# Editing a minibinder against bacterial cytochrome c

Target, bacterial cytochrome c: MPTSRINIRVITATVIAIASFGTADAAEPPAYPADYRNWTHVKSMVIHPGHPLAEPFQGIHHIYANAAARGGLANGSYADGAVFAFDLLEYDTADNASSEGERALLGVMVKDSGRYSETGGWGFEAWQGDSRTERMVNDGGAGCFSCHQDVTERDYVFTQWRN

Starting binder: QKLSLKARFFFFFLKMRLKKAKSKEEKEKIVKKFLKKLKEADGPNPKDRIPIYFKFKIILKENGLSFKFYFFLLN

Co-folded model of the target and the binder:
């Protein structure tokens, strides 16, 4: 490319200056992951009554990983755009089987290092039941992050492949 | 106990943040932010206020904090 285009008022300078003065705001919370059921299922767990986390996480939960998150499972390091979904369902046990029931909540972790720098690069949110609008996280994810700090060595992600 | 899932979720994370706080001043800041969020949420109906009040009182006591904040929860 000829350098003569530099003097076409590389509008970049003006646009960059305007963008540079924009406020770095409190992070916008994650969006509802409408297509999460199409992602890779990573792992499930049943949390029974009496478990230390039964209140409030009792139930059968399923972890889904989008393509970017799936890429990080091999080494415990996740690129921006990684999303995990935490699908928590009630369960009922009858005839020696436990079956899924109503959804208690759908949680997400979204990696965005710039946006969520205060919470380890991860945005946290949850929606109550089947609602796509009744958000449950109201502290910017600080509460969620406080537990996830226990696994800083795996980029704050608890889940791992089970072969 | 009649607390909604949202209230139980709220108190679980309040407890976790308070557990990690290093000073009384930090705990007070955390509690003030949570009280603000509690007031901004659709407040619990009168039947829900008493269980929320008692749970909050227990959490504050466990963390060495004053009961003065309860006056705003009884509105």

Every structure and outcome described here is a model's prediction, and none comes from an experiment.

## Trial 1: F13W

Q: What happens when F13, in binder helix 1, becomes the larger aromatic tryptophan?

A: The edit is predicted to be deleterious. Neither version has a reliable position on the target, so contacts cannot explain the result. The starting binder remains the working design.

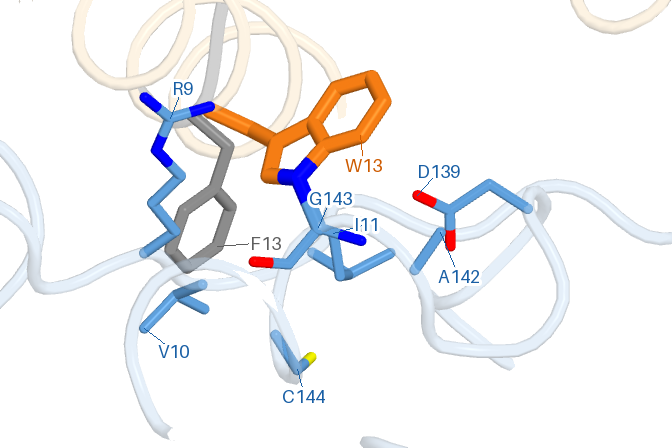
F13W near target D139, A142 and G143, with the old binder overlaid on the new pose, the old side chain gray, the new one orange and target residues blue. The close-ups each come from a single predicted structure, whose polar contacts are dashed; some don't hold up in repeat predictions, and the text doesn't count them.

## Trial 2: R8Y and F9Y

Q: How do neighbouring tyrosines in helix 1 fare?

A: They make a poorer predicted binder and are dropped. R8Y removes a positive charge and F9Y adds a hydroxyl, but with neither design reliably placed, the cause is unclear.

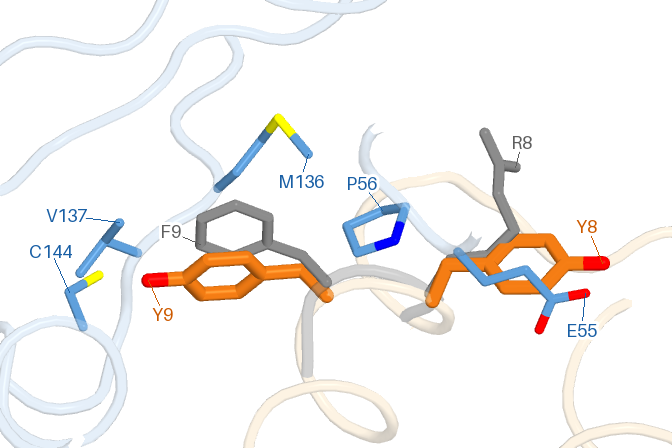
R8Y and F9Y near target E55, P56 and M136, with the old binder overlaid on the new pose.

## Trial 3: F9R

Q: What if the ring of binder F9 gives way to a charged arginine?

A: This is predicted to be deleterious and is not kept. Again, there is no dependable interface to interpret before or after the edit.

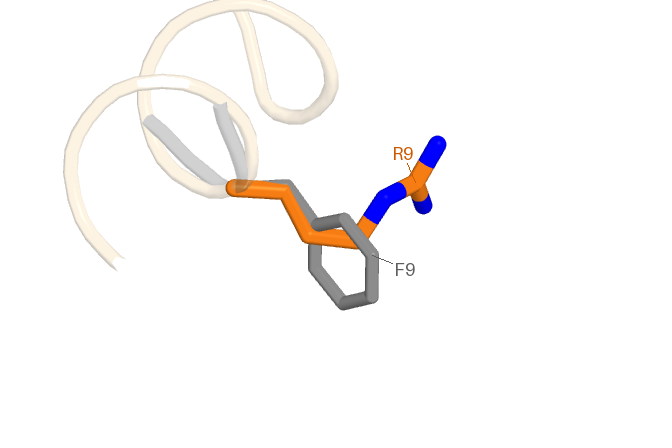
F9R with the old binder overlaid on the new pose and no target residue near enough to draw.

## Trial 4: L5M and K37Y

Q: What comes of a methionine in helix 1 and a tyrosine in helix 2?

A: The pair is predicted to be beneficial and enters the working design, which now has a well-defined position on the target. Binder M5 nestles against target P56, A104, L105 and Q128. Binder Y37 rests against target N138 and D139 and hydrogen-bonds to the N138 backbone.

Flexible methionine plausibly suits its mostly nonpolar patch, while tyrosine offers both a broad ring and a hydrogen-bonding group. Neither edit can be credited alone.

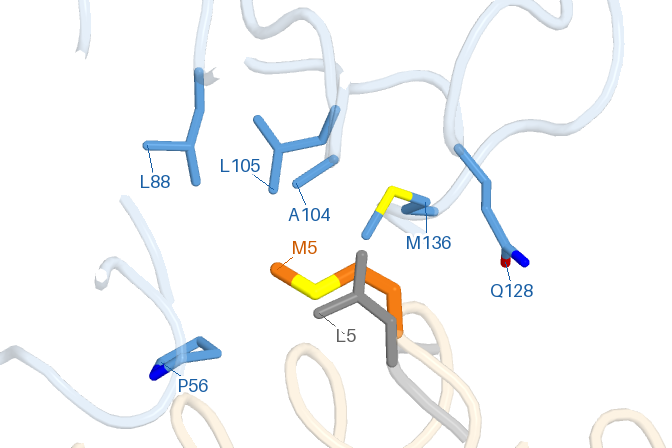
L5M among target P56, A104, L105 and Q128.

## Trial 5: M5W and F9V

Q: What if binder position 5 grows while position 9, a helical turn away, shrinks?

A: The variant is a poorer predicted binder and is set aside. In the working design, binder F9 lies against target F57, L105, A126, M136 and V137, beside the patch holding binder M5. The variant cannot be placed reliably. Tryptophan may crowd its site, or valine may leave the hydrophobic surface underfilled.

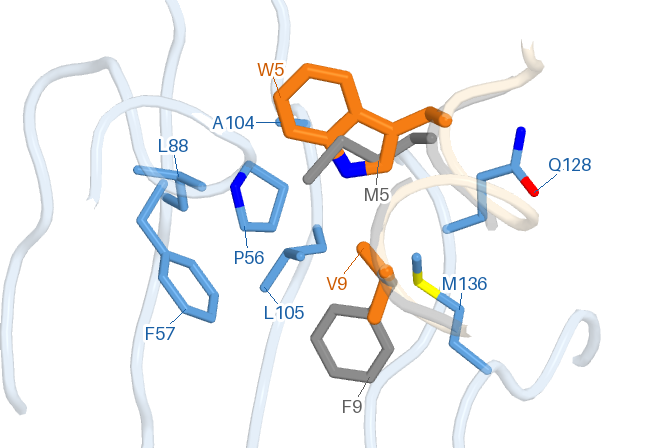
M5W and F9V near target P56, F57, L105 and M136.

## Trial 6: K20R

Q: Does exchanging one positive side chain for another, late in helix 1, matter?

A: The edit is predicted to be neutral, so the working design keeps K20. Both side chains touch target S146, hydrogen-bond to its backbone and form a salt bridge with target D150. Either long, positive residue appears to serve here.

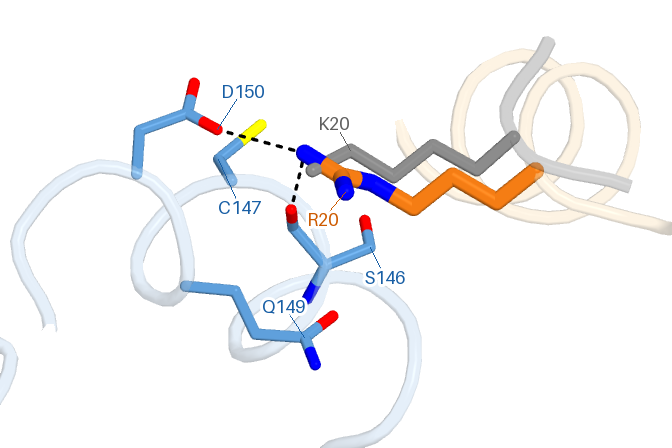
K20R beside target S146, Q149 and D150.

## Trial 7: R8H and R17L

Q: What follows from replacing two helix 1 arginines with histidine and leucine?

A: Together the edits are predicted to be deleterious, and both arginines stay. Binder R8 forms a salt bridge with target E55, and binder R17 lies along target A142 and G143. The variant has no dependable placement. Histidine, shorter and mostly uncharged, may be a poor partner for glutamate, though either edit could be responsible.

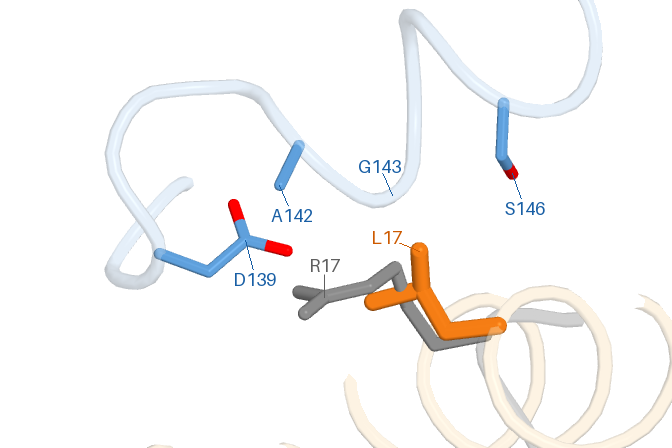
R17L near target D139, A142 and G143.

## Trial 8: F13Q

Q: How does a polar glutamine compare with phenylalanine in the middle of helix 1?

A: It gives a better predicted binder, and F13Q joins the working design. Binder F13 lies against target F57, G143 and C144, whereas Q13 touches target V137 and hydrogen-bonds to the backbone of M136 and N138. Its amide probably satisfies backbone groups in this target loop, which a phenyl ring cannot do.

Elsewhere, binder F10 gains contact with target M136, and binder M16 with target G143. Binder F12 leaves target L53, and binder K6 and K20 lose their hydrogen bonds to the target backbone.

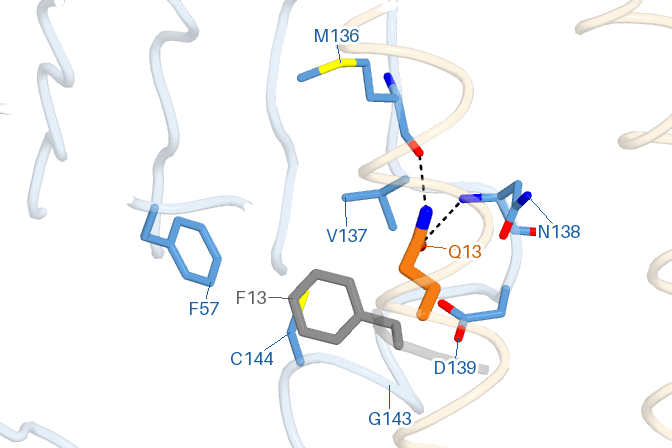
F13Q among target F57, M136, V137 and N138.

## Trial 9: K6I, F9L and R17I

Q: What is the effect of three branched, nonpolar side chains along helix 1?

A: The combination is predicted to be strongly deleterious and is discarded. In the working design, K6 and R17 form salt bridges with target E134 and D139 respectively, and binder F9 covers the hydrophobic patch. The variant's position becomes uncertain. Losing the charge pairs, the ring or both could explain this.

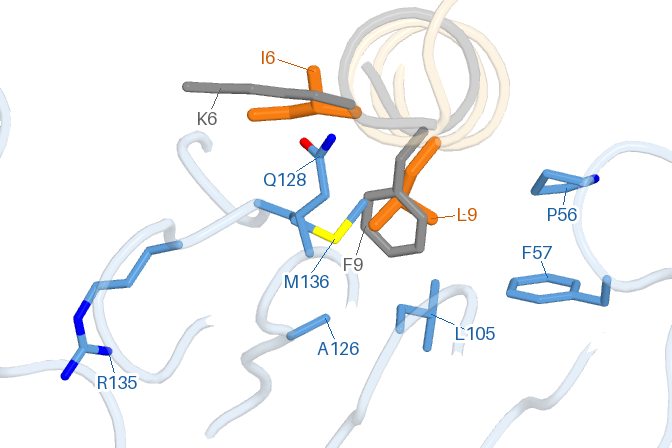
K6I and F9L near target F57, L105, Q128 and M136.

## Trial 10: Q13F, Y37Q and K55T

Q: What if phenylalanine returns to position 13, with glutamine in helix 2 and threonine in helix 3?

A: The result is a much poorer predicted binder, and the working design stands. Binder F13 touches target G143 and C144, but the hydrogen bonds of binder Q13 are gone. Binder Q37 only grazes target N138 and D139, without tyrosine's hydrogen bond. Binder position 55 loses a marginal contact with target E55. The lost bonds to the loop backbone are a likely cause, though the edits are not separated.

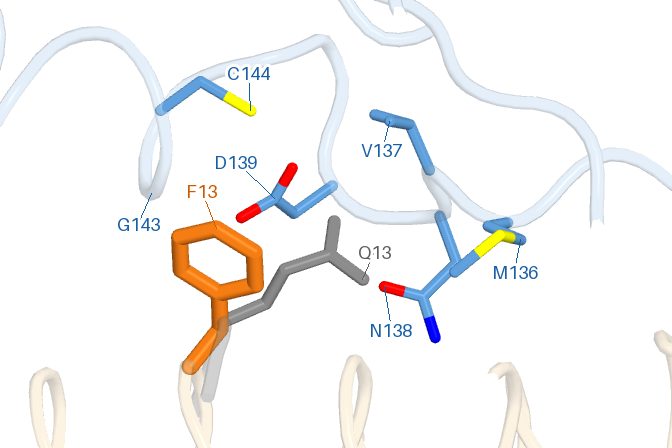
Q13F near target M136, N138, G143 and C144.

## Trial 11: R8I and F9K

Q: What happens when binder position 8 turns nonpolar and position 9 turns positive?

A: The predicted effect is strongly deleterious, so neither edit is kept. No reliable binding arrangement remains. Isoleucine cannot reproduce the salt bridge to target E55, and lysine would bring a charge to the nonpolar surface around target F57 and L105. Either mismatch could be costly.

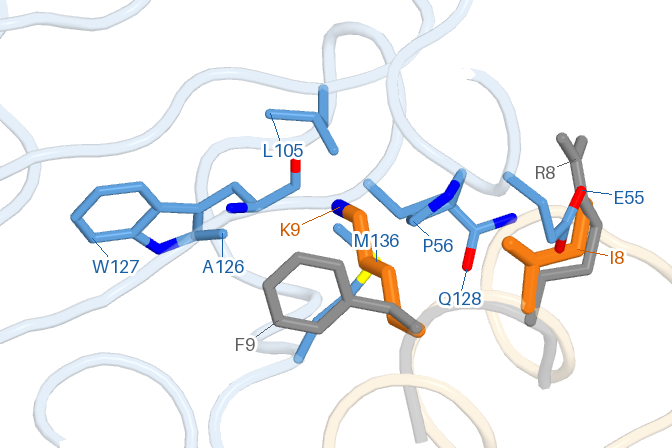
R8I and F9K overlaid on the earlier design's pose, near target E55, L105, A126 and M136.

## Trial 12: K6I

Q: How does this helix 1 edit behave on its own?

A: It is predicted to be deleterious, and K6 stays. The lysine pairs with target E134 and touches target M136, whereas isoleucine meets target Q128. Binder M5 also loses target A104, although binder K20 regains its salt bridge to target D150.

The charge pair at position 6 probably matters. The larger setback in trial 9 suggests that F9L, R17I or both add a further cost.

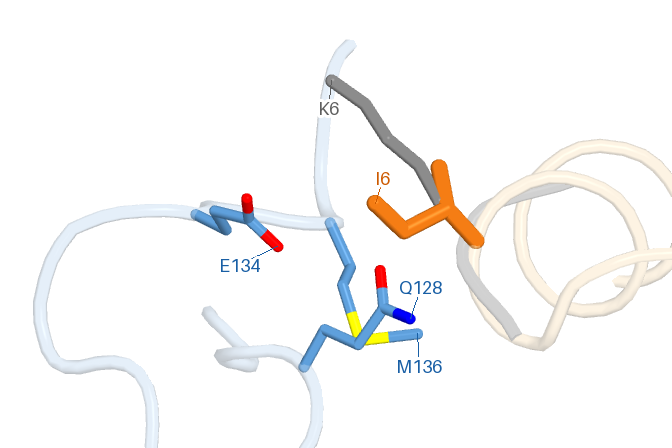
K6I beside target Q128, E134 and M136, with the old binder overlaid on the new pose.

## Trial 13: F10L, F12H and I30L

Q: What comes of replacing two helix 1 phenylalanines alongside a conservative edit in helix 2?

A: This variant is a poorer predicted binder and is not carried forward. Binder L10 keeps contact with target N138 but loses M136. Binder H12 meets target P56 and F57 just as F12 does, and binder position 30 stays off the interface.

Binder K6 gains a hydrogen bond to the target R135 backbone and binder F34 reaches target D139, while binder Q13 loses target V137. Polar histidine may suit its nonpolar neighbours less well, but the contacts do not settle the cause.

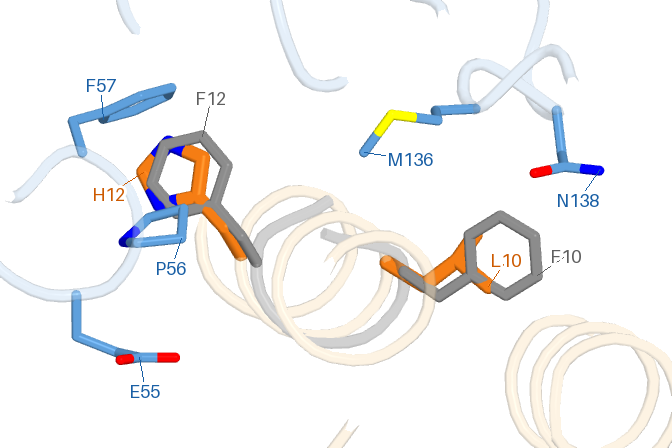
F10L and F12H near target P56, F57, M136 and N138.

## Trial 14: K20R, K33E and P44K

Q: How does K20R fare with a charge reversal in helix 2 and a lysine in a binder loop?

A: The set is predicted to be beneficial, and all three edits enter the working design. Where binder K20 simply touches target S146, R20 also hydrogen-bonds to that residue's backbone and to target Q149. Binder E33 now brushes target D139, and binder position 44 still has no lasting contact. Binder F34 gains target D139, while binder F10 draws back from target M136 and N138.

Arginine's reach and extra hydrogen-bond donors may help. However, K20R alone is neutral on an earlier design, so the gain belongs to the set.

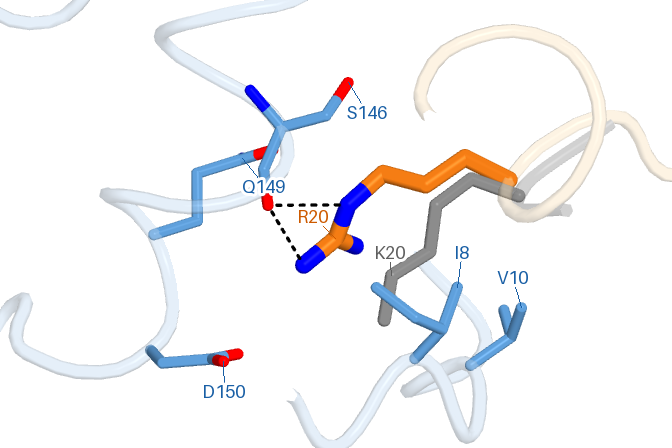
K20R beside target S146, Q149 and D150, with the old binder overlaid on the new pose.

## Trial 15: F9L and Q13K

Q: What do leucine and lysine do on adjacent turns of helix 1?

A: They make a far poorer predicted binder and are dropped. In the working design, F9 sits on the hydrophobic patch and Q13 hydrogen-bonds to target M136 and N138. The variant cannot be positioned with any certainty. Leucine lacks the broad ring, and lysine's charged tip cannot accept hydrogen bonds as an amide can, so both may contribute.

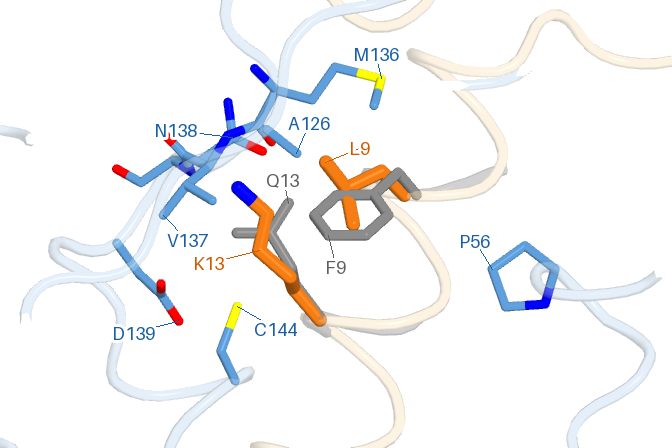
F9L and Q13K overlaid on the earlier design's pose, near target A126, M136, V137 and N138.

## Trial 16: F10L and L38I

Q: What happens when F10L in helix 1 is paired with an isoleucine in helix 2?

A: The pair is predicted to be beneficial and joins the working design. Binder position 10 only skims target N138 before and after, and binder position 38 has no persistent target contact. Binder M5 gains contact with target Q128. The edited residues' contacts do not explain the gain, which may reflect a shift in the binder's own packing.

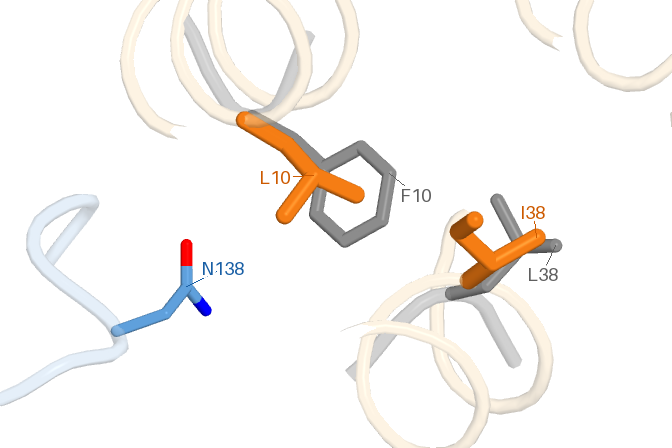
F10L and L38I with target N138.

## The resulting design

The best design overall carries L5M, F10L, F13Q, K20R, K33E, K37Y, L38I and P44K. It is a far better predicted binder than the start, with a confidently modelled interface.

Final binder: QKLSMKARFLFFQLKMRLKRAKSKEEKEKIVKEFLKYIKEADGKNPKDRIPIYFKFKIILKENGLSFKFYFFLLN

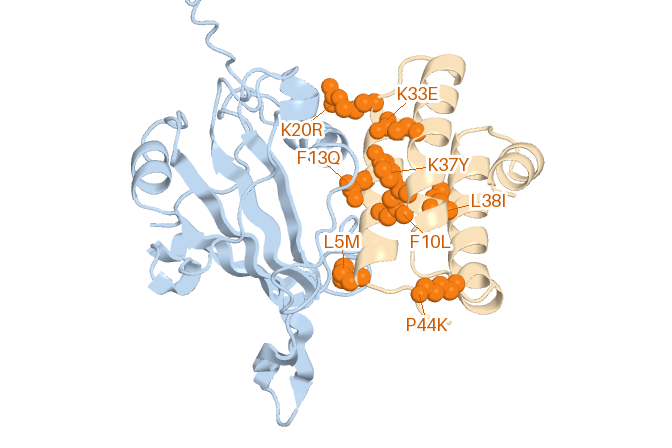
The whole final complex, with the target pale blue, the binder pale orange and side chains that differ from the start as orange spheres.

## What this target wants from a binder

The predictions favor an interface carried by binder helix 1, with nonpolar side chains at one end. Flexible M5 meets target A104 and L105, aromatic F9 covers target F57, L105, A126 and M136, and F12 meets target P56 and F57. Farther along, binder M16 rests against target G143 and C147.

At the target loop around M136 and N138, the predictions favor hydrogen-bonding partners for the backbone. Binder Q13 has the clearest support from an isolated edit. From helix 2, Y37 bonds to the same loop and F34 touches target D139.

Long, positive side chains are favored opposite the target's acids: binder K6, R8, R17 and R20 pair with target E134, E55, D139 and D150 respectively.

The predictions argue against an aromatic residue at binder position 13 and against trading K6 for isoleucine. Every variant replacing binder R8, F9, F12 or R17 also fares worse, though nearly all of that evidence comes from combined edits.